# Fitting a nanobody to a Cro/CI family regulator

Charged and polar side chains are comfortable in water, so a binder that covers them must offer something in return. This site on a Cro/CI family transcriptional regulator mixes such groups with hydrophobic ones, across helices and loops, and our nanobody has to suit both.

Target: MSTPEKAFAKAVKLAGSKSALAKKLEITPWALSKWNPERIPDDRCLAIEDLTNGEVKAEELRPDINWIYVRAMKNSSSQVI

Starting nanobody: QVQLVESGGGLVQAGGSLRLSCAASGSISSLNRKGWYRQAPGKERELVAAIISDGSTKYADSVKGRFTISRDNAKNTVYLQMNSLKPEDTAVYYCNFRIWRPVGGGLVLNNYWGKGTPVTVSS

The two are predicted to dock like this:
């Protein structure tokens, strides 16, 4: 299995099932079943990283993506007060 | 929009304790990760502790056994209980709420940071 497929399988195992992972992602199991584990979009990779408290990293799900750039672009200003 | 208000920092002697609080105004989805980061002078900001929606926690190795993250979902508040404080814990502590929202089949991150609360641990 490819490294992306192994990382996705780990996320599923940590959630307990594909159904449980889909519920945590707030999507249907049907929608999750349509994902290509080798080409998960960057936003979903980052969400999985958060959902697993860093046990599965976005860099493991998509090692081909420039995560330094993506994380910089997605860092919005904080809301203060 | 979500606003974060931190409190509980200050000056404390080594061996002492502090409890940080971070209250969020507004509605928080279940797809989130909340945590505390710290930044000491001349160093990069580092994760201290994080808690996810199922209650699972993660800690930096340097604080395990001394710090405890907890939450009160009814008050949209996250806490950091800091015990057995050491001078190396001196930093500005920031709370962070990472909230994901479904939009059209994708996910959008709303990443909120507090303004920081200074903690100084004297020897």
């Amino acid at each position: 299995m490819s490294t992306p497929e192994k990382a996705f399988a780990k996320a599923v195992k940590l959630a307990g099932s594909k159904s449980a992972l889909a519920k945590k992602l707030e999507i249907t199991p049907w929608a999750l079943s349509k994902w290509n584990p080798e080409r998960i979009p960057d936003d979903r990779c980052l969400a999985i990283e958060d959902l697993t408290n860093g046990e599965v990293k976005a860099e493991e799900l998509r090692p081909d993506i420039n995560w330094i750039y993506v994380r910089a672009m997605k860092n919005s200003s904080s809301q203060v007060i | 929009q979500v606003q974060l208000v931190e409190s509980g920092g200050g000056l404390v002697q080594a061996g002492g304790s502090l409890r940080l609080s971070c209250a969020a105004s507004g509605s928080i989805s279940s797809l989130n990760r909340k945590g505390w980061y710290r930044q000491a002078p001349g160093k990069e900001r580092e994760l201290v502790a994080a808690i996810i929606s199922d209650g699972s926690t993660k800690y930096a190795d340097s604080v395990k056994g001394r710090f405890t993250i907890s939450r009160d979902n009814a008050k949209n508040t996250v806490y950091l209980q800091m015990n057995s404080l050491k001078p190396e814990d001196t930093a500005v502590y920031y709370c962070n709420f990472r909230i994901w929202r479904p939009v059209g089949g994708g996910l959008v991150l709303n990443n909120y940071w507090g303004k920081g609360t200074p903690v100084t641990v004297s020897s």

Numbering is sequential along each chain, with no antibody scheme. Every structure and binding effect here is a computational prediction, never a measurement. Each candidate edits the template, the best binder so far.

## 1. Leu31→Ile + Asn111→Asp

Problem: In the binder, CDR1's Leu31 packs against target Leu25 and Leu51, while CDR3's Asn111 grazes target Asn75 and Ser78. How does this candidate compare with the template?

Solution: It is far behind in predicted binding, with no reliable pose. Isoleucine branches nearer the backbone and may fit the leucine patch poorly, though neither edit is isolated.

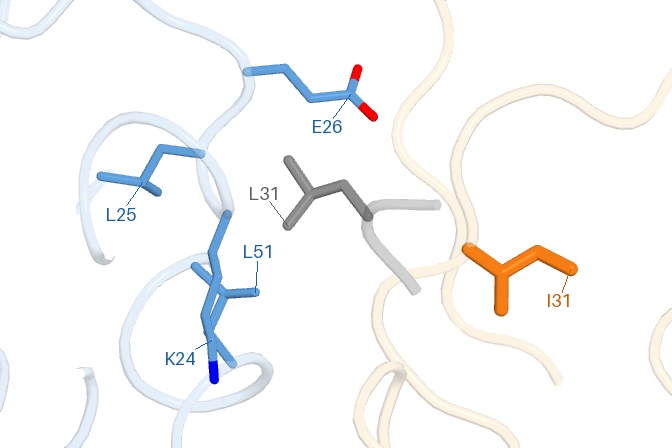
Leu31→Ile on the template's pose near target Leu25 and Leu51, with the old side chain gray, the new orange and the target blue. These views use one predicted model apiece and draw its polar contacts as dashes; the description keeps to bonds found in a majority of the models.

## 2. Leu31→Ile + Gly106→Ser

Problem: The same isoleucine joins an edit at CDR3's Gly106, which skims target Asp43 and Arg44. Do they enhance binding?

Solution: No, predicted binding drops sharply and the placement is uncertain. Suspicion grows around the shared isoleucine.

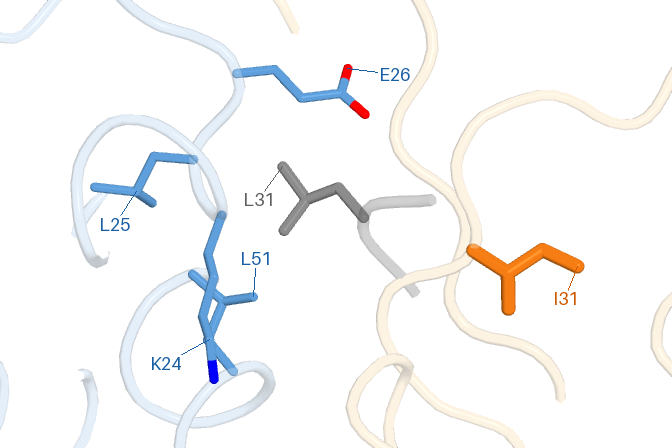
Leu31→Ile on the template's pose near target Leu25 and Leu51.

## 3. Ile51→Tyr + Arg98→Lys

Problem: CDR2's Ile51 brushes target Asn53, and CDR3's Arg98 forms a salt bridge with target Asp50. What happens to affinity?

Solution: Predicted affinity plunges, and no clear pose emerges. Lysine keeps the charge but lacks arginine's broad hydrogen-bonding head. The bulky tyrosine could also be responsible.

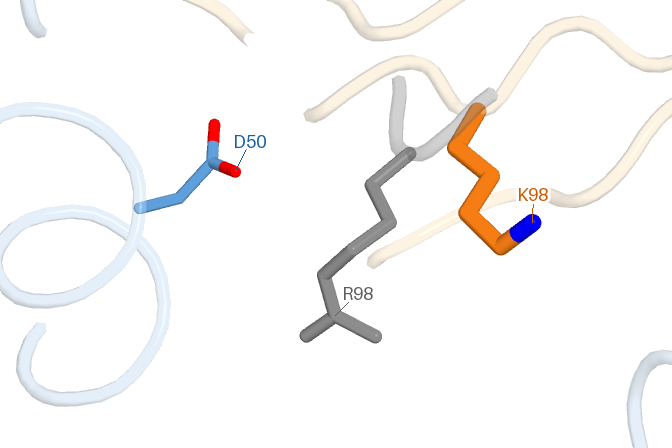
Arg98→Lys beside target Asp50.

## 4. Gly106→Thr

Problem: Gly106 lies just within reach of target Asp43 and Arg44. How does threonine stack up?

Solution: Predicted binding is roughly level, so the template stays. Threonine only grazes target Asp43, and binder Lys58 loses its hydrogen bond to target Asn53's backbone. There seems to be room for a small side chain.

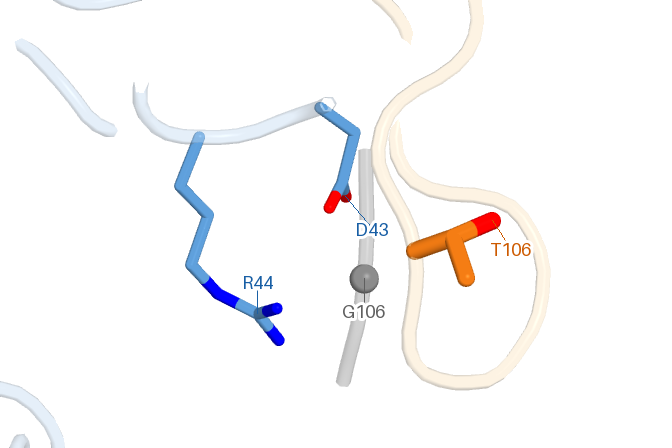
Gly106→Thr near target Asp43 and Arg44.

## 5. Leu107→Ser + Asn111→Ile

Problem: CDR3's Leu107 rests against target Asp43 and Arg44, hydrogen-bonding to Asp43 through its backbone. Binder Asn111 is peripheral. Do these edits strengthen binding?

Solution: No, computed binding is far weaker, without a dependable pose. Serine probably cannot replace leucine's packing surface, though Ile111 may contribute.

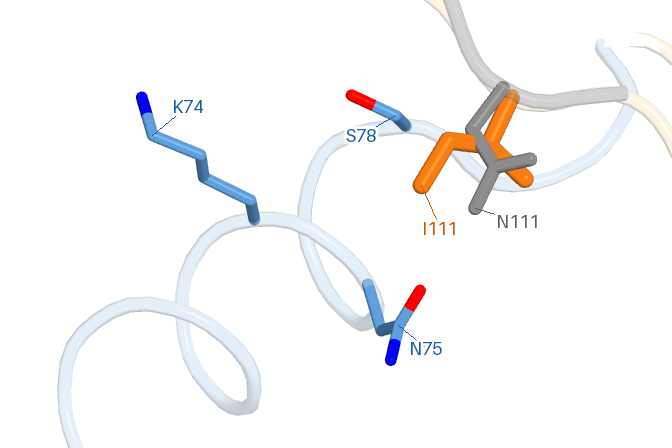
Asn111→Ile near target Lys74, Asn75 and Ser78.

## 6. Leu31→Ile + Asn32→Ser + Val103→Ser + Gly106→Ser

Problem: Binder Leu31 covers the target's leucine pair, Gly106 makes glancing contact, and Asn32 and Val103 have no steady partners. Where does affinity go?

Solution: Predicted affinity falls steeply, with no settled pose. The added serines do not rescue the Ile31 and Ser106 combination.

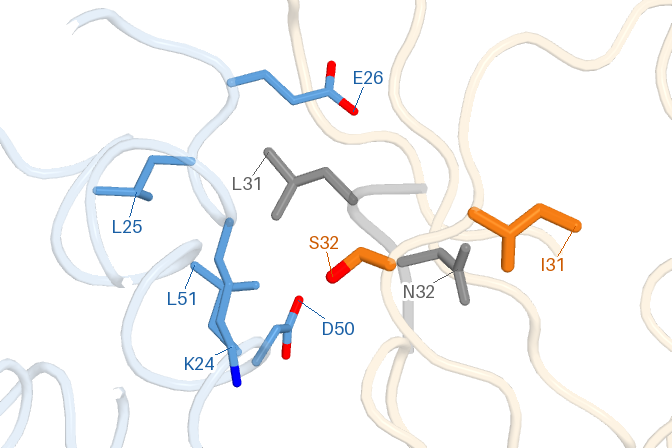
Leu31→Ile + Asn32→Ser on the template's pose near target Leu25, Asp50 and Leu51.

## 7. Ala50→Pro + Ser56→Gly

Problem: Ala50 and Ser56, both in CDR2, lightly touch target Asn53. Where does this candidate stand?

Solution: It is ahead in predicted binding and becomes the template. Binder Pro50 packs against target Asn53, Gly56 still grazes it, and Lys58 gains a salt bridge to target Glu55. Proline's ring may fill a gap while glycine eases the turn.

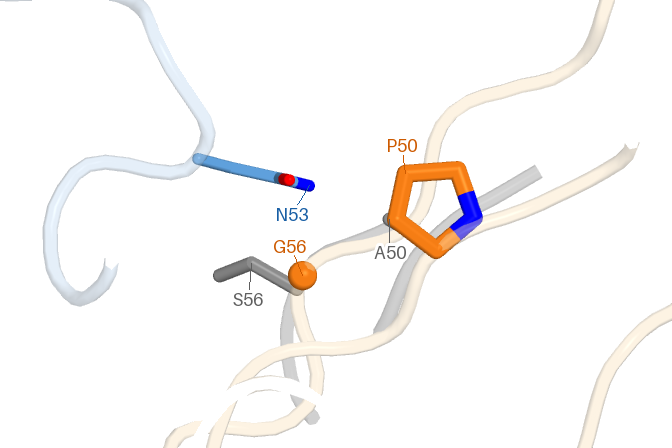
Ala50→Pro + Ser56→Gly around target Asn53.

## 8. Arg33→Lys + Ile52→Met + Gly106→Pro + Leu107→Ile

Problem: Binder Arg33 pairs with target Asp50 and hydrogen-bonds to target Asn53, which binder Ile52 also contacts. Binder Gly106 and Leu107 face target Asp43 and Arg44. Is binding enhanced?

Solution: No, predicted binding is much weaker and the pose unresolved. Even conservative swaps alter shape, and proline may distort CDR3, but the causes cannot be separated.

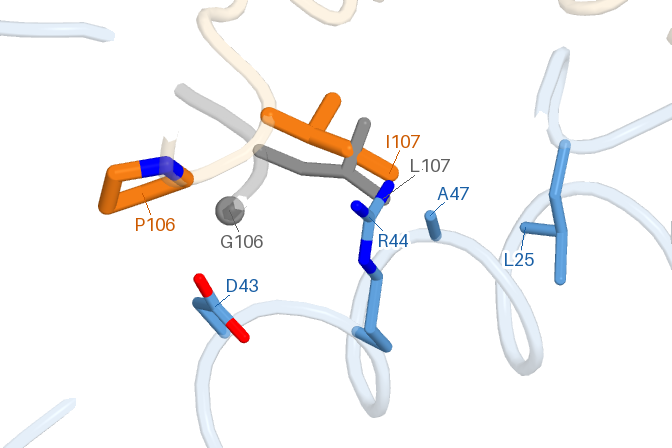
Leu107→Ile + Gly106→Pro near target Asp43, Arg44 and Ala47.

## 9. Gly105→Leu

Problem: In CDR3, Gly105's backbone hydrogen-bonds to target Arg44. What does leucine do to affinity?

Solution: Predicted affinity falls. That bond disappears, and binder Leu31 loses its packing on target Leu25. The loop may need glycine's backbone freedom.

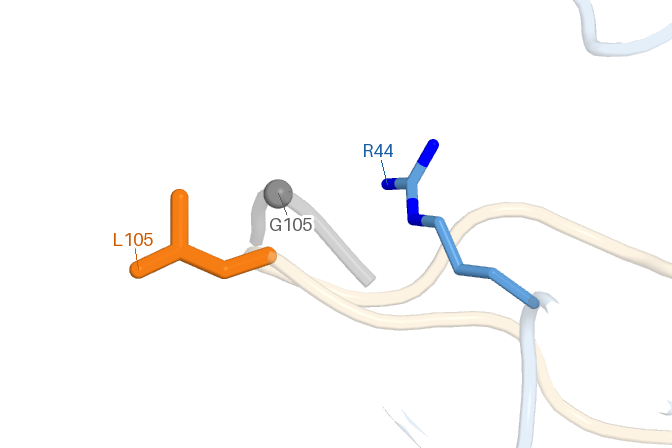
Gly105→Leu beside target Arg44.

## 10. Gly105→Val

Problem: Valine now replaces the same glycine beside target Arg44. How does it measure up?

Solution: It trails the template in predicted binding, although the hydrogen bond survives and binder Trp100 gains packing on target Asp50. The contacts don't explain this, but backbone strain could account for both substitutions.

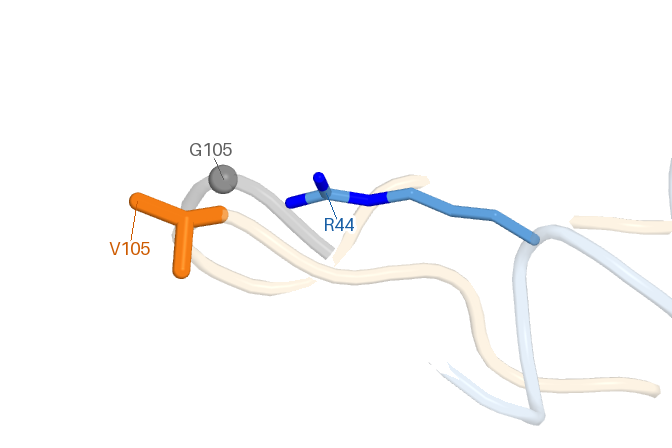
Gly105→Val beside target Arg44.

## 11. Pro102→Leu + Gly106→Thr + Leu107→Phe + Asn111→Asp

Problem: In CDR3, Pro102 brushes target Glu26, Gly106 and Leu107 meet target Asp43 and Arg44, and Asn111 now rests on target Ser78. Do these edits improve binding?

Solution: Yes, predicted binding improves greatly, giving a new template with a shifted pose. Phe107 keeps the backbone bond and spreads across target Leu25, Trp35, Asp43, Arg44 and Ala47. Thr106 packs on target Asp43, Leu102 grazes target Ile27, and Asp111 has no steady partner.

Binder Arg33, Tyr37 and Arg45 gain contacts with target Gln79, while the hydrogen bonds from Arg33 to target Asn53 and Gly105 to target Arg44 disappear. The aromatic ring plausibly fills a hydrophobic hollow, but the gain belongs to the whole set.

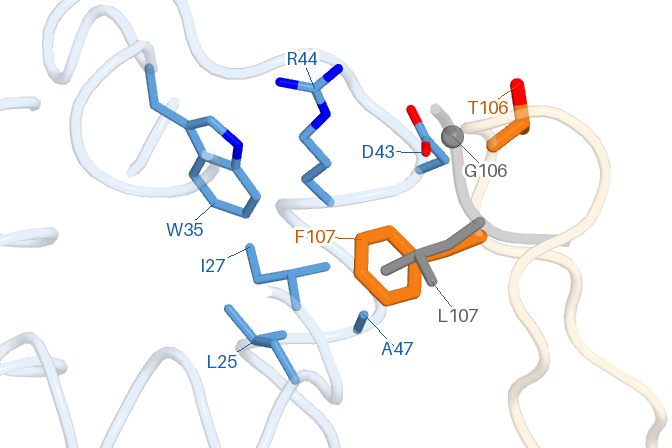
Leu107→Phe + Gly106→Thr among target Leu25, Trp35, Asp43, Arg44 and Ala47.

## 12. Ser29→Tyr + Ile52→Arg + Arg98→Tyr + Leu102→Phe

Problem: Binder Ser29 and Leu102 skim target Glu26 and Ile27, respectively. Binder Ile52 packs on target Leu51 and Asn53, and Arg98 engages target Asp50 and Ser76. How does affinity respond?

Solution: Computed affinity drops heavily, with no trustworthy pose. Tyrosine cannot replace Arg98's salt bridge, and the other, larger side chains may crowd the interface.

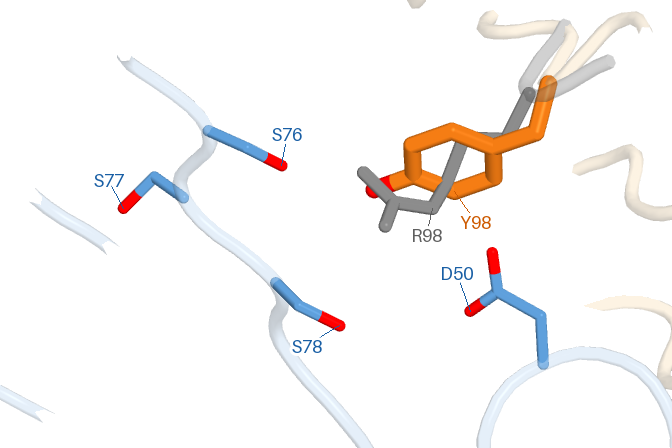
Arg98→Tyr on the template's pose near target Asp50 and Ser76.

## 13. Pro50→Ala + Thr106→Ser

Problem: Binder Pro50 contacts target Asn53 and Ile81, and Thr106 leans on target Asp43. How do smaller residues compare?

Solution: They fall behind in predicted binding, and both barely reach the target. The pose shifts, costing CDR1 its backbone bonds to target Glu26. Binder Arg33 trades its salt bridge with target Asp50 for a hydrogen bond to target Asn53. The lost bulk may have braced the interface.

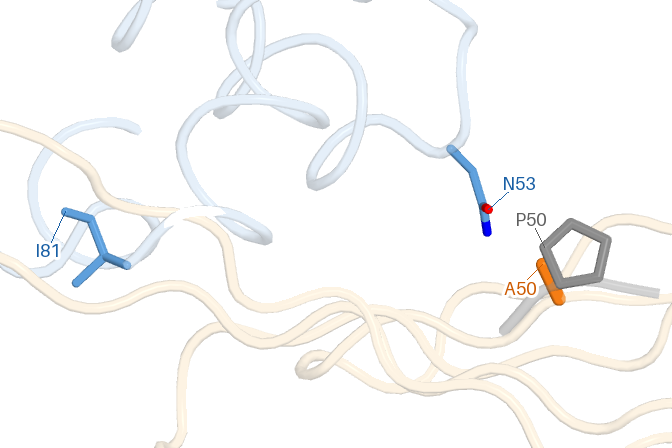
Pro50→Ala near target Asn53 and Ile81.

## 14. Ser30→Arg + Leu31→Phe + Ile52→Leu + Leu102→Thr

Problem: Binder Ser30 and Leu31 hydrogen-bond to target Glu26. Leu31 also covers the target's leucine pair, Ile52 meets target Leu51 and Asn53, and Leu102 brushes target Ile27. Does binding strengthen?

Solution: No, it is predicted to weaken greatly, with no convincing placement. Arginine could complement glutamate, but CDR1 may lack room for these larger residues.

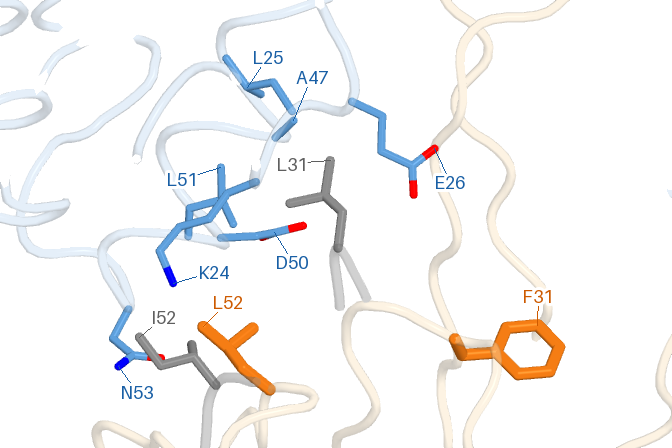
Ile52→Leu + Leu31→Phe near target Leu25, Leu51 and Asn53.

## 15. Ser30→Lys + Pro50→Val + Thr106→Arg + Phe107→Ser

Problem: Binder Ser30 bonds to target Glu26, Pro50 touches target Asn53 and Ile81, Thr106 meets target Asp43, and Phe107 fills the hollow beside it. What becomes of affinity?

Solution: Predicted affinity tumbles, leaving the pose uncertain. Positive charges near acidic residues apparently cannot offset the disruption, with the lost ring a likely contributor.

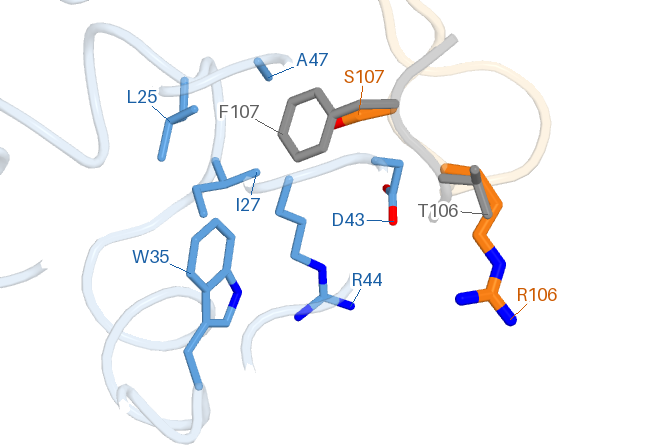
Phe107→Ser + Thr106→Arg on the template's pose near target Trp35, Asp43 and Arg44.

## 16. Phe107→Tyr

Problem: Binder Phe107 spans target Leu25, Trp35, Asp43, Arg44 and Ala47. How does tyrosine stack up?

Solution: It moves ahead in predicted binding and becomes the template. Packing on target Trp35 is lost, but the other contacts persist, and the side chain adds a hydrogen bond to target Leu25's backbone. The hydroxyl probably helps by satisfying a polar group at the hollow's edge.

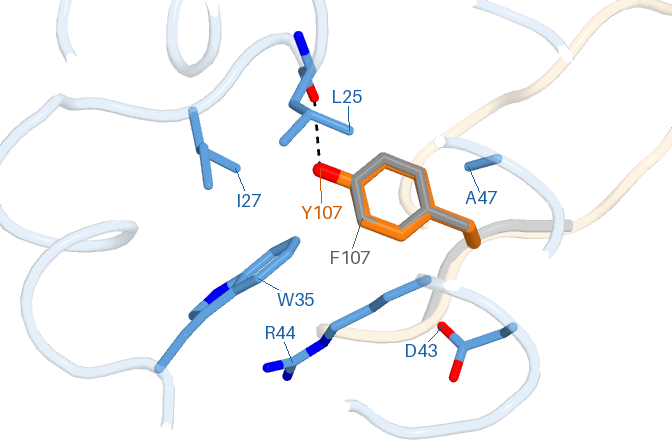
Phe107→Tyr among target Leu25, Trp35, Asp43 and Arg44.

## 17. Leu31→Asp + Tyr107→Gln

Problem: Binder Leu31 packs on target Leu25 and Leu51, while Tyr107 both packs and hydrogen-bonds in its hollow. Do these edits enhance binding?

Solution: No, predicted binding is far weaker, with no reliable pose. Aspartate brings charge to a greasy patch and glutamine lacks the ring's surface, so either could be costly.

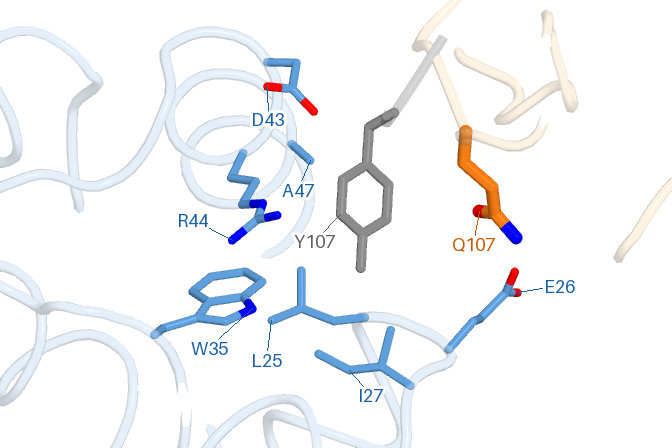
Tyr107→Gln on the template's pose near target Leu25, Trp35 and Arg44.

## What this target wants

Candidate 16 is the best overall, with a confidently modelled interface and far stronger predicted binding than the start. It carries Ala50→Pro + Ser56→Gly + Pro102→Leu + Gly106→Thr + Leu107→Tyr + Asn111→Asp.

Final nanobody: QVQLVESGGGLVQAGGSLRLSCAASGSISSLNRKGWYRQAPGKERELVAPIISDGGTKYADSVKGRFTISRDNAKNTVYLQMNSLKPEDTAVYYCNFRIWRLVGGTYVLNDYWGKGTPVTVSS

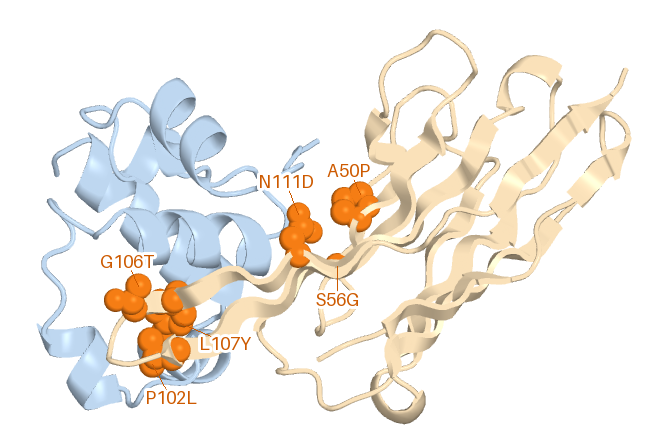
The final complex, with the target pale blue, the binder pale orange and changed side chains as orange spheres.

The predictions favor an aromatic ring at binder position 107, ideally tyrosine, which can pack and also bond to target Leu25's backbone. They favor keeping binder Arg33, Arg98 and Trp100 around target Asp50, Leu31 against target Leu25 and Leu51, and a small polar Ser30 beside target Glu26.

In CDR2, the preferred arrangement sets Pro50, Ile52 and Gly56 around target Asn53, with binder Asp54 and Lys58 pairing with target Lys24 and Glu55, respectively. Framework Tyr37, Arg45 and Leu47 hold the target's tail at Gln79.

The predictions argue against leucine or valine in place of binder Gly105. They also discourage small or flexible polar residues at 107 and replacing Leu31 or either interface arginine, although that evidence comes only from combined edits.